The target was holo-(acyl carrier protein) synthase 2 from Enterobacteriaceae, an enzyme that attaches the phosphopantetheine arm to carrier proteins; the sequence shown may be only one of its domains. The binder was a nanobody, a single antibody domain. Both chains are numbered sequentially from their first residue.

Target sequence: MATHFARGILKDGHLLSVRLSSTSHNIARQLPAYRRTRYLASRALLAELLFMLYGISELPEIVTQKEGKPFFKDSHLPDFSIAYAGNIVGVALTTEGQCGLDMELLRVLRNTPQATMMEKLSIYQ

Starting binder sequence: DVQLQASGGGSVQAGGSLRLSCVASQNVFSSYYSGWYRQVPGSQRERVALINSIASYYAGSVEGRFTISRDNAKNSIYLQMNNLKPEDSAVYYCRADASKVYWGQGTQVTVSS

Here is the predicted structure of the unmutated complex.
């Protein structure tokens, strides 16, 4: 039982992982540069999270859908959700069912000089 | 050998903030994973937040409230804890994964309602 989060900064060359498969790199090469950065960053966070939690050394195969979020082909693996806010990428991973992650950077207001991240995690079975 | 010194614990009311610090006697925080664990008596030590060269990682129970950071120049890692809740009360231990695993001595955090 657990739900876990990872987050990082979207920068060219910043979020990289040796745990990405050649298939993932091939897919990324076919994307426009701005989508490539998001694709590789999100997959790097997933790969490192799985390694840290379960010792999985290479990112497992992910199925993409026309509608709905991506998921691991191996149904024994946890569910995950990816979100972006500004230059921040986040990943939630859960063994408690299915999840959805939303992220939003709170605007710095003139009378409230606070910059925070709003994260909303939904878990459902 | 390498020593990790944890500090910054204390007592606060719910909703309050604390900042934990962990200073290492040598550069051990840049090698692999480093971070914070916590333990309540009678329970297993649980992972709270980790950091590596790529990103920061958080347990679901603290996401959005806690932020880990690292300062390699000072051989230090930090845990900023905001919106503290009574269930956050524990002894917090820093850990560094380098040539071997190093643990700090712990710092007590107590959150009253």
């Amino acid at each position: 039982m657990a739900t876990h989060f990872a987050r990082g900064i979207l920068k060219d060359g910043h979020l990289l992982s040796v745990r990405l498969s050649s298939t993932s790199h091939n897919i990324a090469r076919q994307l426009p540069a701005y989508r490539r950065t998001r694709y590789l960053a999100s997959r790097a966070l997933l790969a490192e999270l799985l390694f840290m939690l379960y010792g999985i050394s290479e990112l497992p195969e992910i199925v993409t859908q026309k509608e709905g979020k991506p998921f691991f082909k191996d149904s024994h693996l946890p569910d995950f959700s990816i979100a972006y806010a500004g230059n921040i990428v986040g990943v939630a991973l859960t063994t408690e069912g299915q999840c959805g992650l939303d992220m939003e950077l709170l605007r710095v207001l003139r009378n409230t000089p606070q910059a925070t991240m709003m994260e909303k995690l939904s878990i459902y079975q | 050998d390498v020593q990790l010194q944890a500090s910054g614990g204390g007592s606060v009311q719910a909703g309050g903030s604390l900042r934990l610090s962990c200073v290492a006697s040598q550069n051990v925080f840049s090698s692999y994973y480093s971070g914070w664990y916590r333990q309540v008596p009678g329970s297993q030590r649980e992972r709270v937040a980790l950091i590596n060269s790529i990103a920061s990682y958080y347990a679901g129970s603290v996401e959005g409230r806690f932020t880990i950071s690292r300062d390699n120049a000072k051989n230090s890692i930090y845990l900023q804890m905001n919106n503290l809740k009574p269930e956050d009360s524990a002894v917090y231990y820093c850990r560094a994964d380098a040539s071997k695993v190093y643990w700090g001595q712990g710092t007590q955090v107590t959150v009253s309602s």

The site combined a target strand, Thr3 to Ile9, with a nearby helix carrying Leu45, Glu48, Leu49 and Met52, and a loop around Leu15. It was largely greasy, with two charged landmarks: positive Arg7 and negative Glu48.

At the start, three binder residues, Ser56, Tyr58 and Gly60, paired backbone to backbone with target Arg7, Phe5 and Thr3. Around them, binder Tyr33 hydrogen-bonded to Glu48 and touched Phe51 and Met52. Leu50 met Met52, Ile54 met Leu15, and Tyr57 covered Ala6, Glu48, Leu49 and Met52. Binder Glu63 lay against Phe5 but close to Glu119, a like charge, while Thr67 hydrogen-bonded to Arg7.

Structures and binding changes alike were computed by a model, not measured in a laboratory. Each mutant below was built on the working design, meaning the best one so far.

## Mutant 1: Y32L and I54V

Together, these mutations were predicted to weaken binding, so the starting binder remained the working design. Tyr32, in CDR1, had no lasting contact with the target; Ile54, in CDR2, rested on target Leu15. The model could not place either new side chain reliably. Valine is smaller than isoleucine and may have covered Leu15 less well, but the pair cannot be separated.

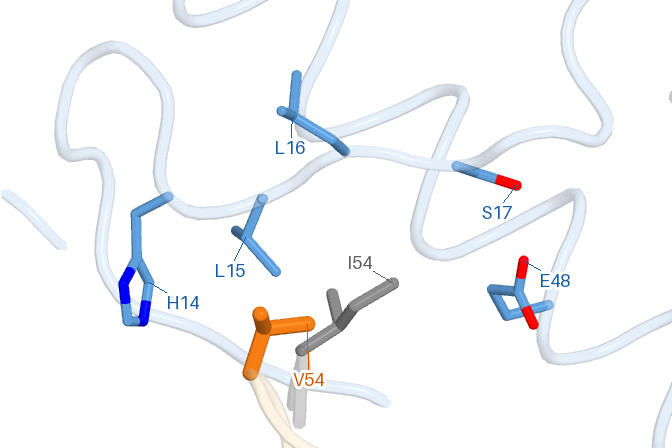
The I54V mutation near target residues His14, Leu15, Leu16, Ser17 and Glu48, with the old side chain in gray, the new one in orange and the target in blue. Dashes in these pictures mark polar contacts in a single prediction; the text goes by what most predictions agree on, which may be fewer bonds.

## Mutant 2: Y33R and I54L

This pair ranked lower than the working design, which stayed unchanged. Tyr33 in CDR1 had hydrogen-bonded to target Glu48 and lain against Phe51 and Met52, while Ile54 had covered Leu15. Arginine's positive charge suits Glu48, but it has no aromatic ring for the greasy neighbors, which may have mattered. Neither replacement was placed with confidence, so the contacts settle little.

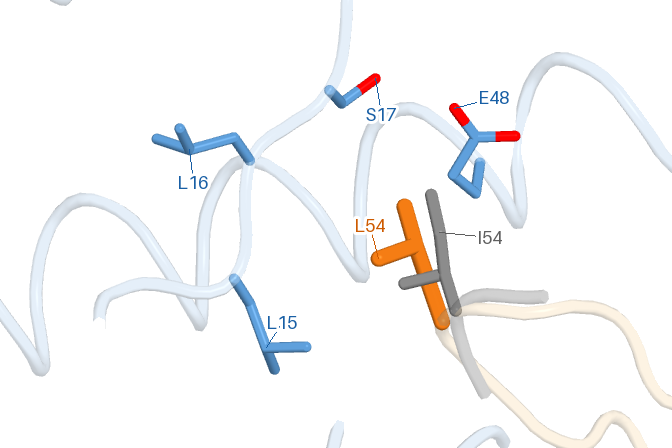
The I54L mutation beside target Leu15, Leu16, Ser17 and Glu48.

## Mutant 3: S56V and Y57F

Predicted binding was essentially unchanged, and the working design was kept. In CDR2, Val56 preserved the backbone hydrogen bond to target Arg7 and added side-chain contact with it. Phe57 touched the same four residues as Tyr57 had: Ala6, Glu48, Leu49 and Met52. Tyr57's hydroxyl had no recorded hydrogen bond in this design, which probably explains why its removal was tolerated here.

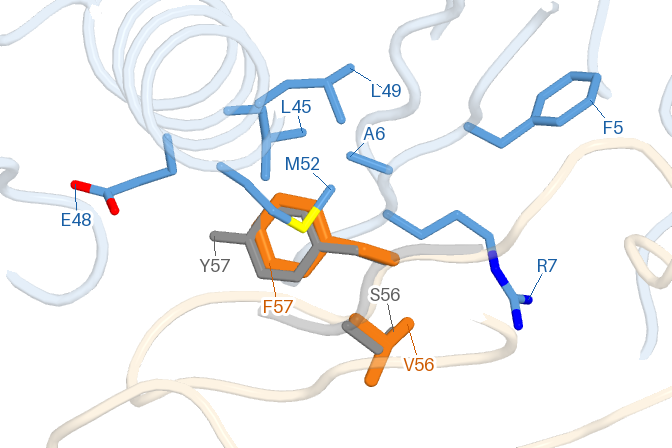
The S56V and Y57F mutations with target Phe5, Ala6, Arg7, Leu45, Glu48, Leu49 and Met52.

## Mutant 4: L50F

This single mutation was computed to be favorable, and the mutant became the working design. Residue 50, in CDR2, touched target Met52 both before and after. Phenylalanine is larger than leucine and probably offered Met52 more greasy surface. Elsewhere, binder Glu63 gained a salt bridge with target Arg7.

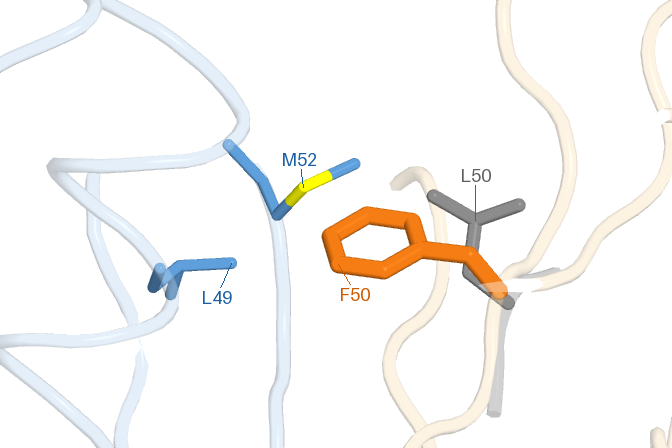
The L50F mutation facing target Leu49 and Met52.

## Mutant 5: Y33F and S56T

The combination was predicted to be strongly deleterious, leaving the L50F design in place. Phenylalanine keeps tyrosine's ring but lacks the hydroxyl, so it could not replace the side-chain hydrogen bond to target Glu48; that is one likely cost. Ser56 had paired through its backbone with Arg7. With no dependable position for either new residue, the share owed to S56T is unknown.

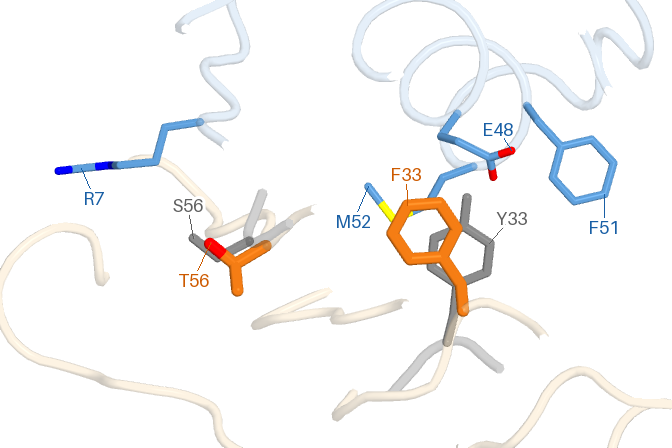
The Y33F and S56T mutations with target Arg7, Glu48, Phe51 and Met52.

## Mutant 6: F50I

Predicted binding was sharply reduced, and Phe50 stayed in the working design. Phe50 had rested on target Met52. Isoleucine is also greasy, but it is smaller and has no aromatic ring, so it probably covered Met52 less well. The model gave no trustworthy placement for Ile50, and the size of the drop remains unexplained.

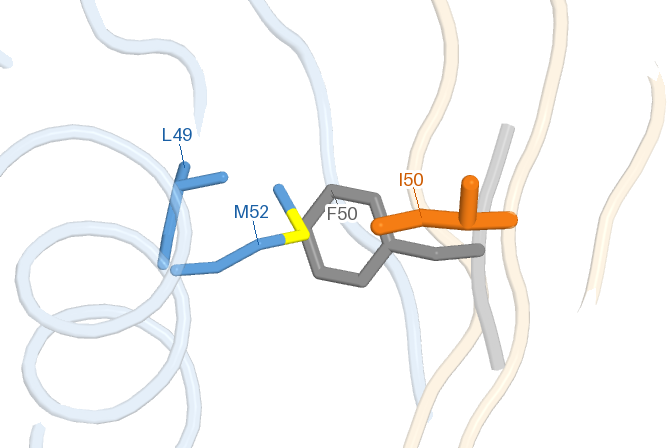
The F50I mutation beside target Leu49 and Met52.

## Mutant 7: A55M and S56E

These two CDR2 mutations were together predicted to strengthen binding by a large margin, and both entered the working design. Ala55 had only grazed the target, at Arg7, Gly8 and Leu45; Met55 reached Ala6, Leu45, Glu48, Leu49 and Met52. Glu56 kept the backbone hydrogen bond to Arg7 and added a salt bridge, a natural match of opposite charges.

The surroundings shifted too. Tyr33 gained a hydrogen bond to the backbone of target Glu48, Asn52 gained one to Glu48, and Ile54 now touched that residue. In exchange, Tyr57 lost contact with Ala6 and Glu48, and Glu63 lost its salt bridge with Arg7. The gain belongs to the pair; neither mutation was tested alone.

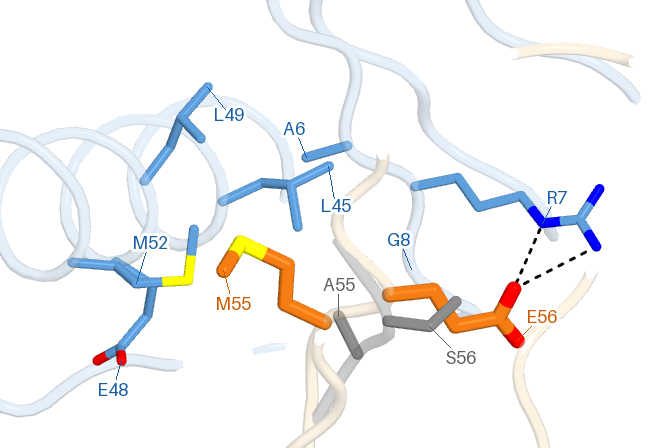
The A55M and S56E mutations with target Ala6, Arg7, Gly8, Leu45, Glu48, Leu49 and Met52.

## Mutant 8: Y57F

Here the mutation was computed to be highly unfavorable, and Tyr57 was retained. In this working design, Tyr57 hydrogen-bonded to target His4 and lay against His4, Leu49, Met52 and Leu53. Phe57 kept all four packing contacts but lost the hydrogen bond, probably a main cost of removing the hydroxyl. Asn52 also lost its hydrogen bond to Glu48, and Met55 lost contact with Ala6 and Leu49.

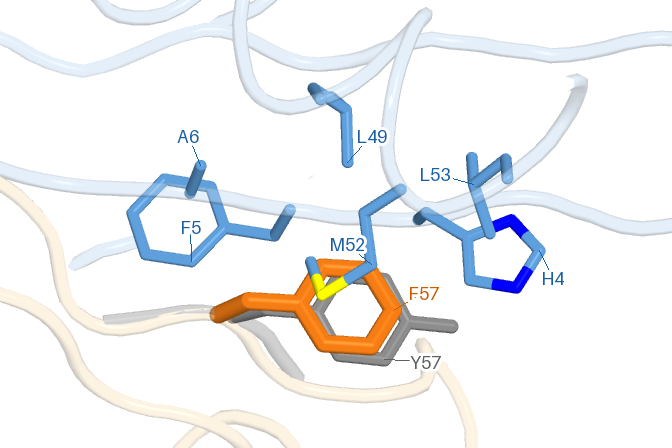
The Y57F mutation with target His4, Phe5, Ala6, Leu49, Met52 and Leu53.

## Mutant 9: Y33F and M55L

The double mutant ranked lower, and the working design did not change. Phe33 still touched target Phe51 and Met52 but gave up both of Tyr33's hydrogen bonds to Glu48, one of them to its backbone. Leu55 kept Leu45, Glu48 and Leu49 while losing Ala6 and Met52. Ile54 gained contact with Ser17. The lost hydrogen bonds offer a plausible reason, though M55L may have contributed.

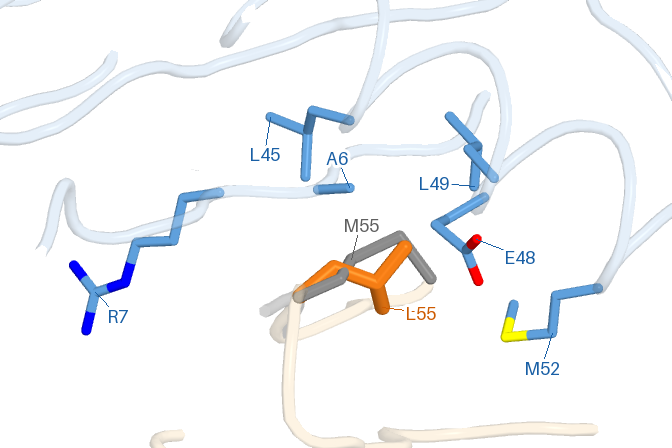
The M55L mutation with target Ala6, Arg7, Leu45, Glu48, Leu49 and Met52.

## Mutant 10: N52H and M55I

This pair was predicted to be deleterious, so Asn52 and Met55 stayed. Asn52 had hydrogen-bonded to target Glu48; His52 made no lasting contact. Ile55 touched Leu15, Leu45 and Glu48 but lost Ala6, Leu49 and Met52, perhaps because it is shorter than methionine. Tyr33 lost its hydrogen bond to Glu48's backbone and its contact with Phe51, and Ile54 left Glu48. The two mutations' effects cannot be divided.

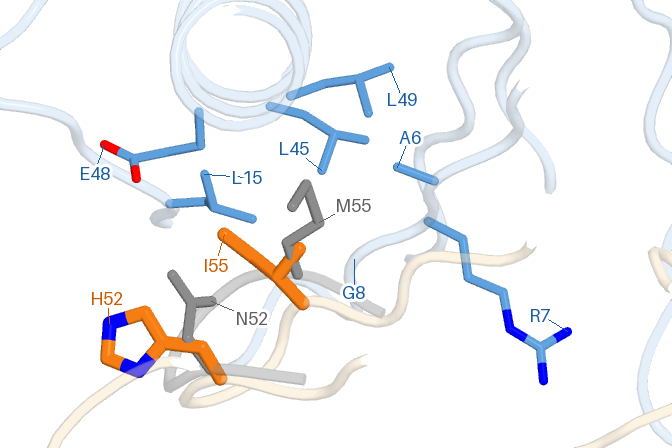
The N52H and M55I mutations with target Ala6, Arg7, Gly8, Leu15, Leu45, Glu48 and Leu49.

## Mutant 11: M55L and A59L

The model saw these mutations as neutral overall, and the working design was kept. Leu55 touched only target Leu45 and Glu48, fewer residues than Met55 had. Leu59, at the end of CDR2, merely brushed Thr3 and His4, where Ala59 had brushed Thr3. Asn52 also lost its hydrogen bond to Glu48. These contacts do not explain why predicted binding held steady.

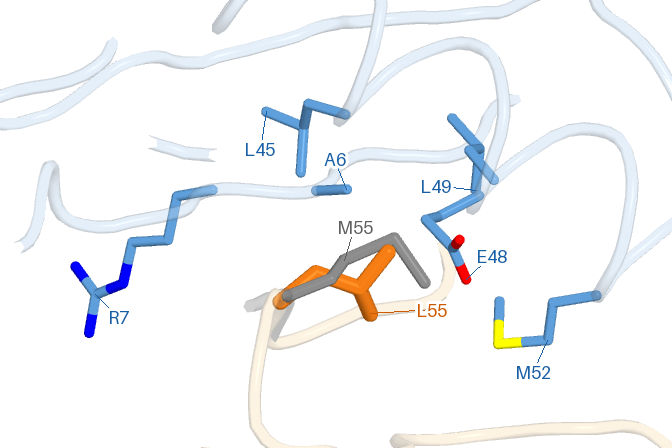
The M55L mutation beside target Ala6, Arg7, Leu45, Glu48, Leu49 and Met52.

## Mutant 12: F50T and M55W

Predicted binding was improved, and both mutations were carried forward. Thr50 only grazed target Met52, which Phe50 had covered. Trp55 touched the same five residues as Met55: Ala6, Leu45, Glu48, Leu49 and Met52. Its large aromatic surface probably suited this greasy patch. Ile54 gained contact with His14, while Tyr33 lost its hydrogen bond to Glu48's backbone and its contacts with Phe51 and Met52. Neither mutation can be credited alone.

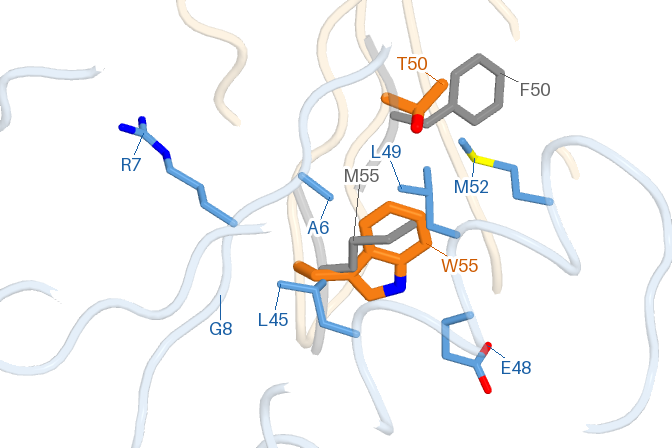
The F50T and M55W mutations with target Ala6, Arg7, Gly8, Leu45, Glu48, Leu49 and Met52.

## Mutant 13: E56L and Y57K

Together these mutations were predicted to weaken binding greatly, and neither was kept. Glu56 had joined target Arg7 through a backbone hydrogen bond, side-chain contact and a salt bridge. Tyr57 had hydrogen-bonded to His4 and covered His4, Leu49, Met52 and Leu53. Leucine cannot form a salt bridge, a likely part of the loss. Neither new side chain had a reliable position.

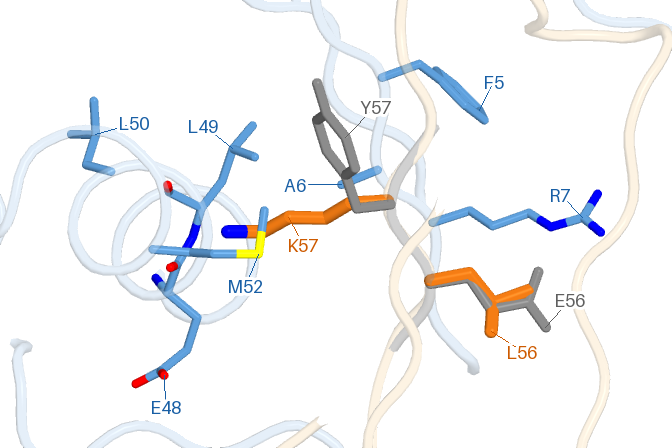
The E56L and Y57K mutations laid onto the earlier design's pose, with target Phe5, Ala6, Arg7, Glu48, Leu49, Leu50 and Met52.

## Mutant 14: I54P and Y57K

This pair ranked far lower, so the working design stood. Ile54 had touched target His14, and Tyr57 had held its hydrogen bond to His4 and its greasy contacts. Lysine carries a positive charge and no aromatic ring, probably a poor exchange beside Leu49, Met52 and Leu53. The model placed neither replacement confidently, and proline's share is unknown.

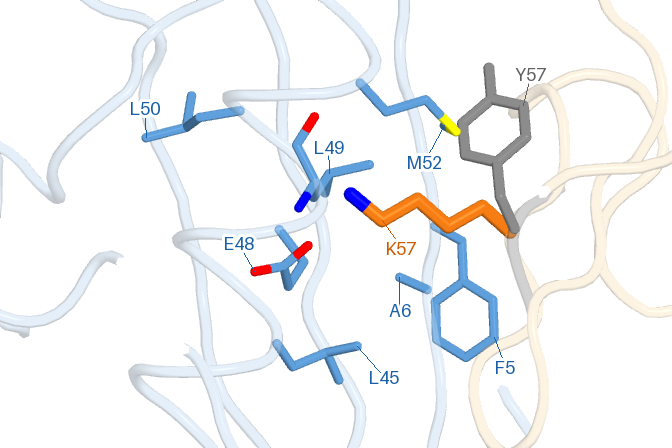
The Y57K mutation laid onto the earlier design's pose, with target Phe5, Ala6, Leu45, Glu48, Leu49, Leu50 and Met52.

## Mutant 15: S53A

Predicted binding was unchanged by this CDR2 mutation, and Ser53 was kept. Both serine and alanine only skimmed target His14. With so little contact to lose, the small change in size and polarity probably had little effect.

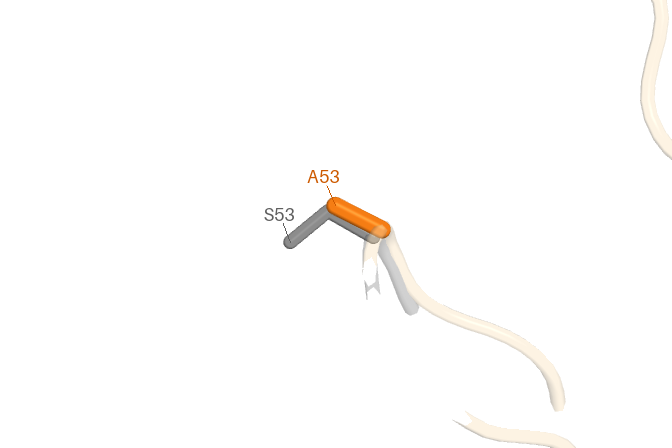
The S53A mutation, with no target residue close enough to be drawn.

## Mutant 16: E56W and Y57L

The two mutations were computed to be strongly unfavorable together, and the working design was retained. Trp56 kept the backbone hydrogen bond and side-chain contact with target Arg7 but lost the salt bridge. Leu57 touched Ala6 and Leu49, without Tyr57's hydrogen bond to His4. Tyr33 and Thr50 gained contact with Met52, while Trp55 lost Ala6 and Leu49. Losing both polar links probably outweighed the new contacts.

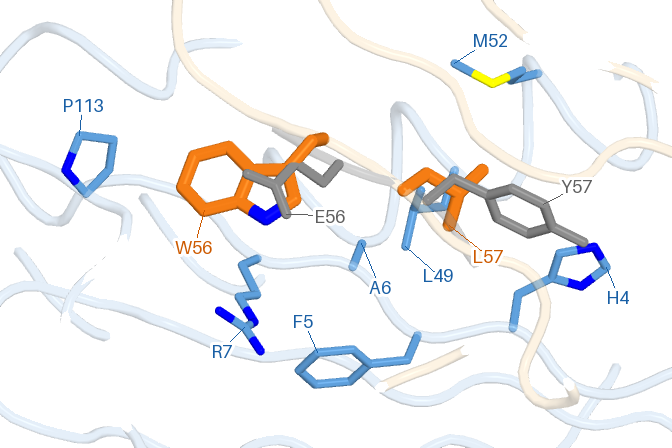
The E56W and Y57L mutations with target His4, Phe5, Ala6, Arg7, Leu49, Met52 and Pro113.

## What this target wants from a binder

The best design overall was mutant 12, which differed from the start by L50T, A55W and S56E and was predicted to bind far more strongly.

Final binder sequence: DVQLQASGGGSVQAGGSLRLSCVASQNVFSSYYSGWYRQVPGSQRERVATINSIWEYYAGSVEGRFTISRDNAKNSIYLQMNNLKPEDSAVYYCRADASKVYWGQGTQVTVSS

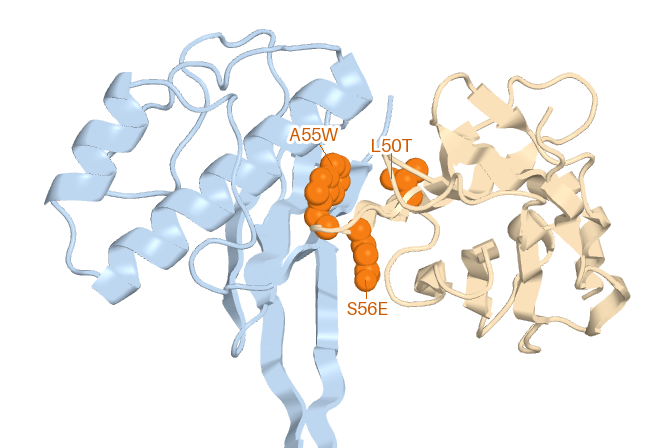
The whole final complex, with the target in pale blue, the binder in pale orange and the changed side chains as orange spheres.

The predictions favored a binder that lined its backbone up with the target strand and covered the neighboring helix. In the final model, binder residues 56, 58 and 60 paired with target Arg7, Phe5 and Thr3.

Position 55 favored a large, greasy side chain: methionine and then tryptophan appeared in improved pairs, covering Ala6, Leu45, Glu48, Leu49 and Met52. Leucine gave mixed results and isoleucine came in a weaker pair, always alongside another mutation.

Position 56 favored glutamate, whose negative charge met Arg7. Replacing it with leucine or tryptophan accompanied large predicted losses, though position 57 changed each time.

Position 57 favored tyrosine once its hydrogen bond to His4 was present. Phenylalanine was tolerated in the starting context but not later, and lysine and leucine appeared only in much weaker pairs.

Position 33 also favored tyrosine, which combined a ring with a hydrogen bond to Glu48; every pair that replaced it ranked lower. Position 50 depended on context: phenylalanine beat leucine and isoleucine beside small or medium neighbors, yet threonine worked alongside Trp55.

The predictions therefore advise against giving up the charge at 56 or the hydroxyls at 33 and 57. Position 53 seemed free to vary between serine and alanine. Replacements at 54 never helped, but none was tested alone, so that lesson remains tentative.